# Fitting a Minibinder to the Helical Face of a WXG100 Protein

The surface we are looking at is a long, mostly hydrophobic strip formed by neighboring helices, with acidic residues along its rim and a tryptophan-bearing loop at one end. It belongs to a WXG100 family type VII secretion target from Saccharopolyspora. An 81-residue minibinder covered it with its second and third helices.

Target sequence: MADDFYLDPDGMRAANQRIKTAHSEMEAAFDELSAELAELYGCWGNDDVGKAFEENYKEPEKNIKEGSKGILDGVDELTGSLDEAVDEFVEVDEQNRRNVENTGYES

Starting binder: LKHEVEKVQRSIDKLQEELKDSDEPKDKAIRMRLKIASKMINDVGILVEKFFDMPQYLPTLTSMANSVANLVALIAELANN

Predicted complex (target, then binder):
Amino acid sequence: MADDFYLDPDGMRAANQRIKTAHSEMEAAFDELSAELAELYGCWGNDDVGKAFEENYKEPEKNIKEGSKGILDGVDELTGSLDEAVDEFVEVDEQNRRNVENTGYES
Amino acid sequence: LKHEVEKVQRSIDKLQEELKDSDEPKDKAIRMRLKIASKMINDVGILVEKFFDMPQYLPTLTSMANSVANLVALIAELANN
């Protein structure tokens, strides 16, 4: 029963920091992708095959860009919410310590 | 999903290897199309590696991987014409 409330706030913050690091690395990779795609734009040719590729390239490109940004934005939100949740657990733990002391005074 | 991304990466690598030494203009265009697909799937691969344990992103990651897989299939089909 008591083991259900054993939390490791420092471990949780460390895991959250690893996610934040992964987010930063992915942001850099996404910026590099965007630059590389811009450099390669139009290199596929202007013949019928190149035009067919261009027509079908736009949707995957949009999906990759919007999907990556959506995930990065969601991860940023998640890591912020997780830090807040850990802060609340620490605050509750300190409140319980204070409540035990107050109970001794109020009884 | 990691397996699906790896399949796309292997397909791109195989096609690139077949064309790496060709100087024909047609093959150069195909290599450039494959290079674009390679950059896209590499981005998805990094996302999968770093965020796989977040199931809320699996539909988005799957859609992204499928989009690149379809693009690679198109490149291969167009290369036969």
């Amino acid at each position: 029963m008591a083991d259900d409330f054993y939390l490791d706030p420092d471990g949780m913050r460390a895991a959250n920091q690893r996610i934040k690091t992964a987010h930063s690395e992915m942001e850099a990779a996404f910026d590099e992708l965007s630059a590389e795609l811009a450099e390669l734009y139009g290199c596929w040719g202007n013949d019928d095959v190149g035009k067919a590729f261009e027509e079908n390239y736009k949707e995957p490109e949009k999906n990759i860009k919007e999907g990556s940004k959506g995930i990065l934005d969601g991860v940023d939100e998640l890591t912020g919410s997780l830090d807040e949740a850990v802060d609340e657990f620490v605050e509750v733990d300190e409140q319980n310590r204070r409540n035990v002391e107050n109970t001794g005074y109020e009884s | 999903l990691k397996h699906e991304v790896e399949k796309v990466q292997r397909s791109i690598d195989k096609l690139q290897e077949e064309l790496k030494d060709s100087d024909e203009p047609k093959d150069k265009a195909i290599r450039m199309r494959l290079k674009i697909a390679s950059k896209m799937i590499n981005d998805v691969g990094i996302l999968v590696e770093k965020f796989f344990d977040m199931p809320q992103y699996l539909p988005t990651l799957t859609s992204m991987a499928n989009s690149v897989a379809n693009l690679v299939a198109l490149i291969a089909e167009l290369a036969n014409n």

Every structure and binding outcome here came from computation, not experiment. At each step, a script mutated the best design so far, which we will call the incumbent.

## 1. S63Y+L71M

We begin on helix 3, where binder S63 hydrogen-bonded to target N63 and binder L71 rested against target F53 and P60.

In the predictions, this pair underperformed the incumbent and was dropped. The variant could not be placed reliably on the target, so its contacts were unknown. Tyrosine may have been too bulky for the serine's spot, but either mutation could have been responsible.

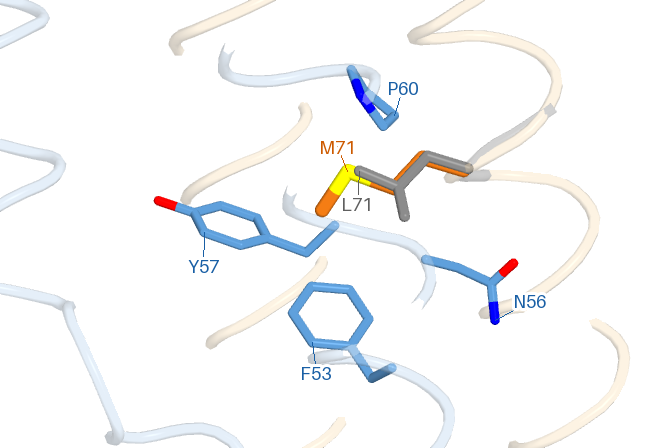
L71M, with the variant laid onto the earlier design's pose, shows the old side chain in gray, the new one in orange, and target F53, N56, Y57 and P60 in blue. Dashes in these pictures mark polar contacts in a single prediction; the text goes by what most predictions agree on, which may be fewer bonds.

## 2. R33H+D43L

On helix 2, binder R33 lay against target W44 and F53 and hydrogen-bonded to the W44 backbone. Binder D43 touched target M26 and L33 and hydrogen-bonded to S68.

As modelled, the mutations appeared to compromise binding, and the starting design stayed. No trustworthy pose emerged, leaving no contacts to explain why.

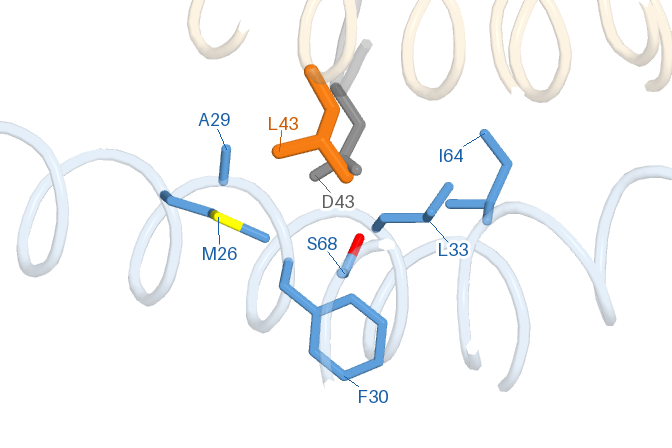
D43L is shown with target M26, A29, F30, L33, I64 and S68.

## 3. R33M+F51L

The arginine beside target W44 changed again, now together with binder F51, which touched target A22, M26 and V75 from the far end of helix 2.

The call here was that predicted binding went up sharply, and this variant became the incumbent. Binder M33 gave up the hydrogen bond but nestled among target W44, V49 and F53, while binder L51 met target M26 and I71. A flexible, uncharged methionine plausibly suited that greasy cluster better than arginine, although leucine may have contributed as much.

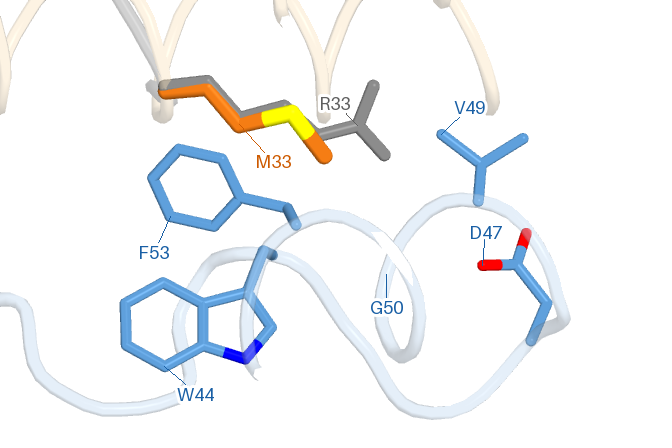
R33M is shown with target W44, D47, V49, G50 and F53.

## 4. S63Y+I75W

Back on helix 3, binder S63 was hydrogen-bonded to target N63, and binder I75 leaned on target F53.

This variant was predicted to lose a great deal of affinity and was set aside. Its placement was too uncertain to read. Both variants carrying S63Y had now behaved this way, which cast suspicion on the tyrosine without isolating it.

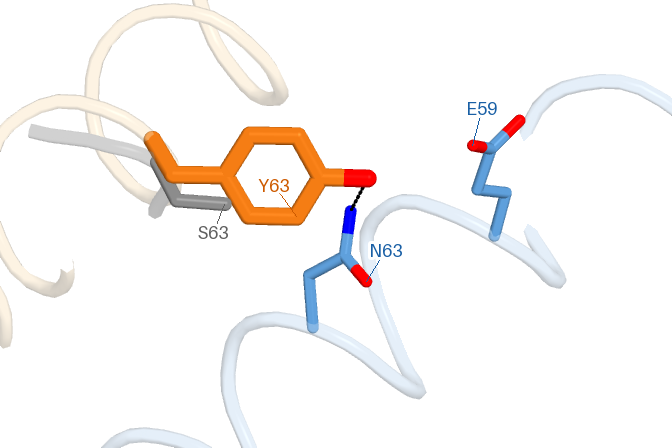
S63Y is shown beside target E59 and N63.

## 5. M33F+M54L

Binder M33 sat among target W44, V49 and F53. Binder M54, in the loop between helices 2 and 3, reached target I19.

The pair's computed standing was far below the incumbent's. Binder F33 kept the same neighbors, but L54 found no lasting contact, and binder L78 slipped off target V49. A rigid ring may have fitted less well, or the shorter, branched leucine may have lacked the reach for I19.

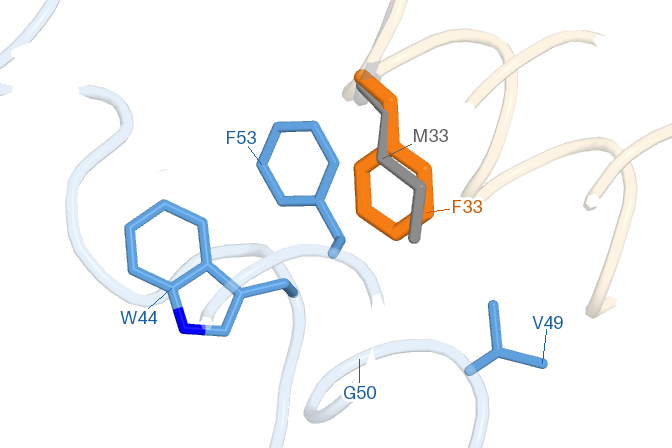
M33F is shown with target W44, V49, G50 and F53.

## 6. M32K+M54N

This step replaced binder M32, which touched target C43 from helix 2, and binder M54, the partner of target I19.

In the model, the pair appeared to compromise binding severely, so the incumbent held. Binder K32 still touched C43, but N54 had no stable partner, and binder Y57 lost its hydrogen bond to the backbone of target V75. Losing I19 had twice accompanied a large drop, suggesting that the loop methionine helped secure this end.

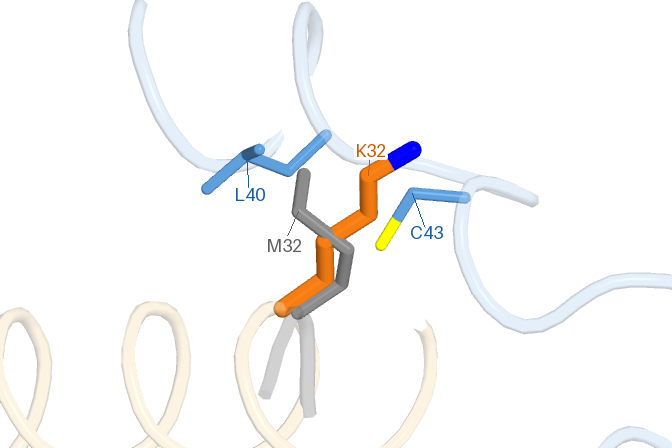
M32K is shown beside target L40 and C43.

## 7. M32V+M33Y

Next came two adjacent binder methionines, M32 against target C43 and M33 against target W44, V49 and F53.

The computed call was that binding went far down, and neither mutation was kept. Binder V32 only grazed C43. Binder Y33 retained the methionine's neighbors and added hydrogen bonds to the backbone of target W44 and G50. Notice that extra hydrogen bonds did not ensure a better design; burying a polar group also costs it its bonds to water.

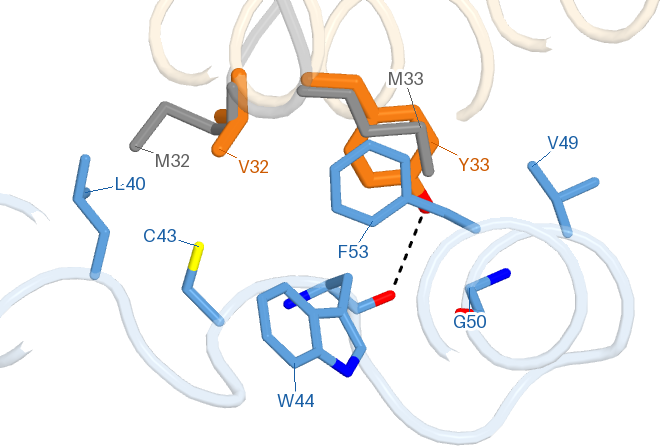
M32V+M33Y is shown with target L40, C43, W44, V49, G50 and F53.

## 8. M33Y+K39A

The same mutation of binder M33, beside target W44, was paired with one at binder K39, which formed a salt bridge from helix 2 to target E36.

The variant was expected to lose much of its affinity and was discarded. Binder Y33 touched target C43, W44 and F53 and bonded to the W44 backbone. Binder A39 still touched E36 but had no charge to offer it. The missing salt bridge, the tyrosine or both could explain the drop.

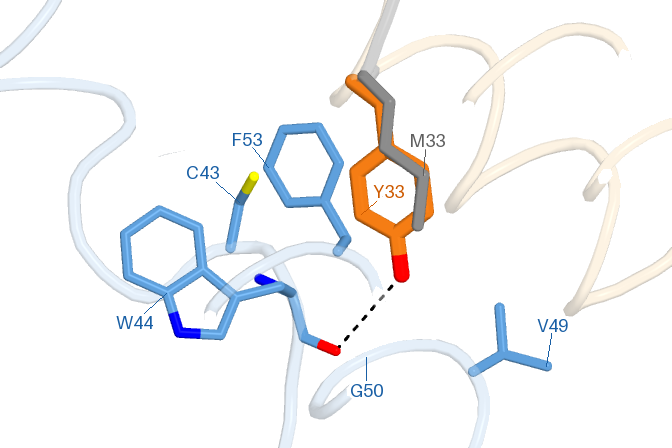
M33Y is shown with target C43, W44, V49, G50 and F53.

## 9. M33Y+L61P

Here tyrosine replaced binder M33 in the cluster around target W44, and proline replaced binder L61, which met target I71 from helix 3.

This set underperformed the incumbent in the predictions. Binder Y33 kept the methionine's partners, while P61 hardly reached I71. Proline lacks the backbone hydrogen a helix needs and may have distorted this one. Still, every variant with a ring at position 33 had fared worse, always alongside another mutation.

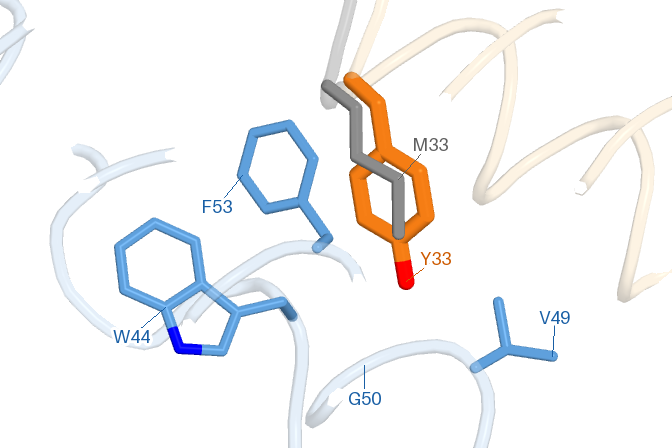
M33Y is shown with target W44, V49, G50 and F53.

## 10. A29K+L74V

Binder A29, on helix 2, only brushed target W44. Binder L74, on helix 3, lay against target N56.

As modelled, the pair appeared to boost binding, and it joined the incumbent. Binder K29 lay along W44, hydrogen-bonded to its backbone and formed a salt bridge with target D47, while V74 kept the N56 contact. Lysine seems well suited to this loop, offering a hydrocarbon stem to the ring and a positive tip to the acid.

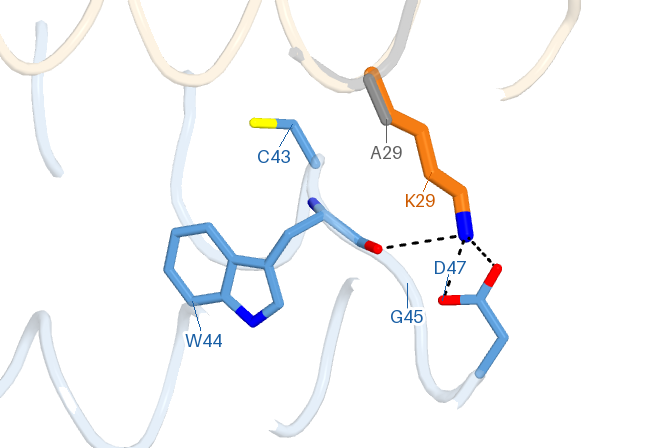
A29K is shown with target C43, W44, G45 and D47.

## 11. L71S+L78S

Two leucines on helix 3 changed together. Binder L71 touched target F53, Y57 and P60, and binder L78 touched target V49 and F53.

The call was a steep fall in predicted binding, so the leucines stayed. Binder S71 scarcely met F53 and P60, and S78 held no consistent contact. Small polar side chains probably left the hydrophobic patch around F53 poorly covered.

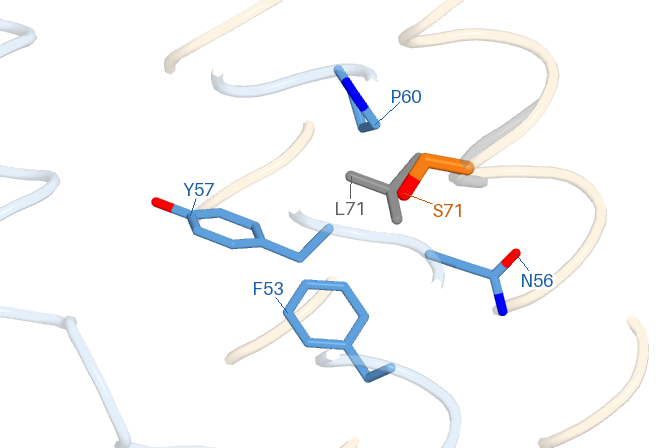
L71S is shown with target F53, N56, Y57 and P60.

## 12. M40A+L78F

Binder M40 reached from the middle of helix 2 to target L37, Y57, E61 and I64. Binder L78 covered target V49 and F53.

This variant was predicted to lose affinity heavily and was not kept. Binder A40 made only glancing contact with target L33 and I64, whereas F78 kept its partners and added target A52. A cavity at the center of the interface is a likely explanation, though the phenylalanine was not tested alone.

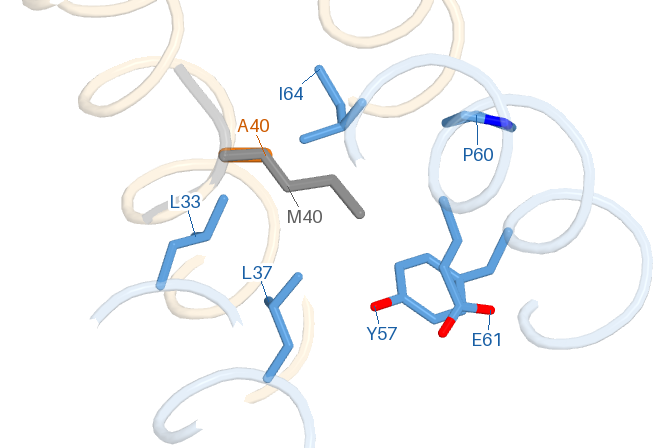
M40A is shown with target L33, L37, Y57, P60, E61 and I64.

## 13. Y57F+L78R

Early in helix 3, binder Y57 rested on target I71 and V75 and hydrogen-bonded to the V75 backbone. Near the other end, binder L78 met target V49 and F53.

The pair's predicted standing was below the incumbent's. Binder F57 touched target I71, G74 and V75 without the hydrogen bond, and R78 merely skimmed target A52. Removing the hydroxyl or placing a charge by a hydrophobic patch could each have been costly.

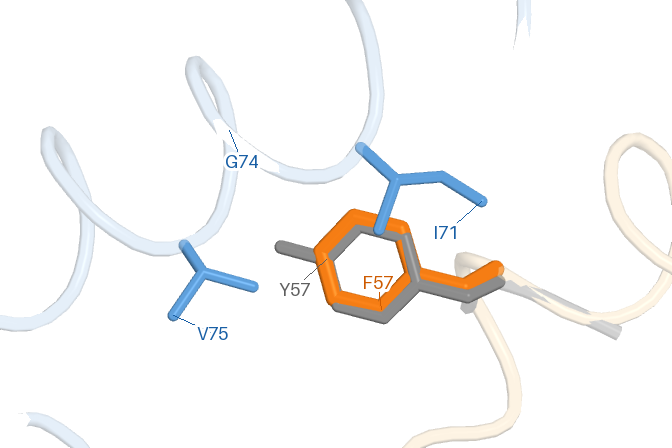
Y57F is shown with target I71, G74 and V75.

## 14. D43F+F52K

Binder D43 touched target L33 and hydrogen-bonded to target S68. Binder F52, in the loop, had no regular contact with the target.

In the computation, these mutations appeared to strengthen binding, and both were carried forward. Binder F43 settled among target A29, F30, L33, I64 and S68, while K52 remained unengaged. The ring probably filled a largely nonpolar hollow that suited aspartate poorly, though an indirect effect of K52 remained possible. Leucine here had been part of a losing pair in step 2, so either shape mattered or R33H masked a benefit.

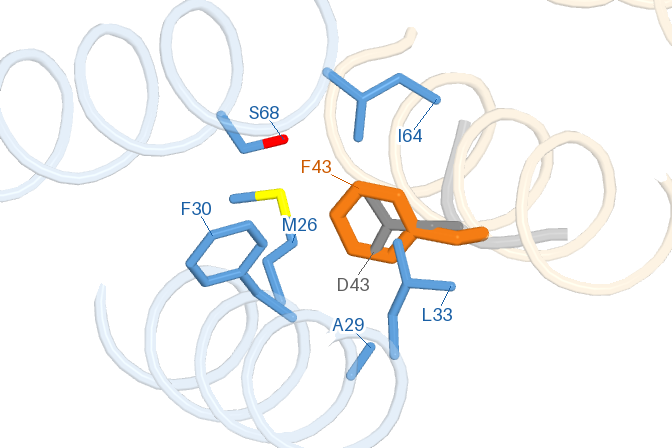
D43F is shown with target M26, A29, F30, L33, I64 and S68.

## 15. R10K+V74L

Binder R10, on helix 1, had no persistent target contact, and binder V74 touched target N56.

The call was that predicted binding stayed about flat, and the incumbent remained. Binder K10 likewise found no partner, and L74 touched N56 just as valine had. Restoring leucine with so little effect suggests that A29K supplied most of the gain in step 10.

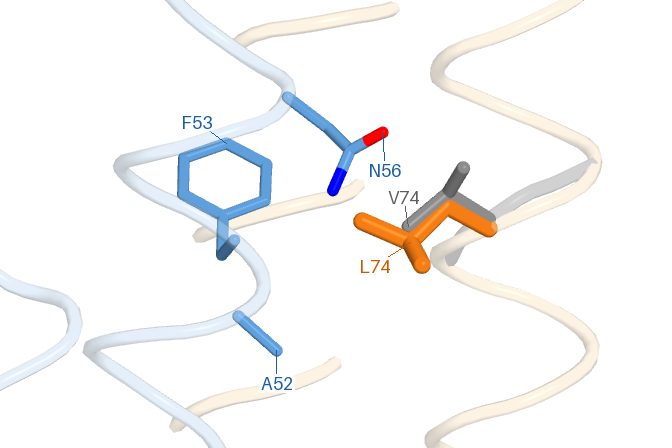
V74L is shown with target A52, F53 and N56.

## 16. K35W+L51W

On helix 2, binder K35 lay against target L40, and binder L51 against target M26 and I71.

The variant was expected to keep roughly the incumbent's affinity and did not replace it. Binder W35 stayed on L40, and W51 spread across target I19, A22, H23, M26, I71 and V75. Meanwhile, binder M33 lost target W44 and binder F43 lost target S68, so gains in one place may have been offset elsewhere.

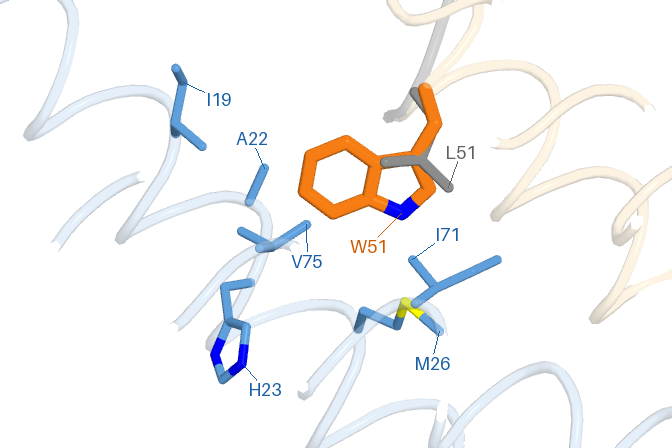
L51W is shown with target I19, A22, H23, M26, I71 and V75.

## What this target wants

The best design came from step 14. It carried A29K+R33M+D43F+F51L+F52K+L74V, ranked far above the start and had a confidently predicted interface.

Final binder: LKHEVEKVQRSIDKLQEELKDSDEPKDKKIRMMLKIASKMINFVGILVEKLKDMPQYLPTLTSMANSVANLVAVIAELANN

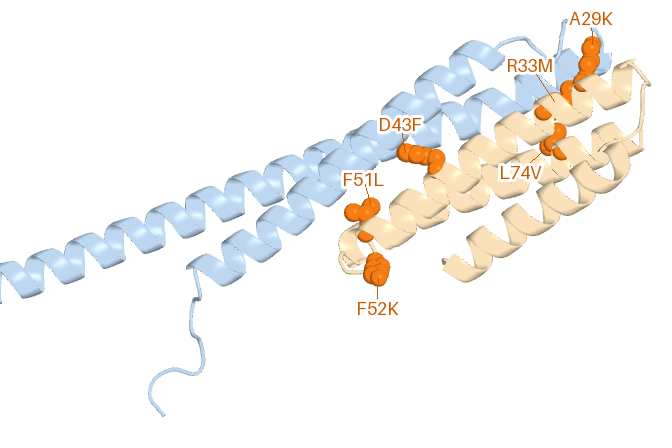
The whole final complex is shown with the target in pale blue, the binder in pale orange and the side chains that differ from the start as orange spheres.

Because mutations came in pairs, the lessons for single positions are inferences. The predictions favored a continuous hydrophobic face: flexible binder M33 beside target W44, binder M40 and aromatic F43 in the middle, and binder L51 and M54 toward target M26 and I19. Binder I36, L71, I75 and L78 surrounded target F53 with aliphatic side chains.

Around that face, they favored matched polar partners. Binder lysines 29, 39 and 50 paired with target D47, E36 and E25, binder S63 bonded to target N63, and binder Y57 reached the backbone of target V75. Binder position 74 accepted valine or leucine.

The predictions disfavored binders with rings at 33 or 63, proline in helix 3, alanine at 39 or 40, shorter side chains at 54, or polar residues at 71 and 78. Added bulk seemed most useful where it could fill a nonpolar hollow, as at position 43.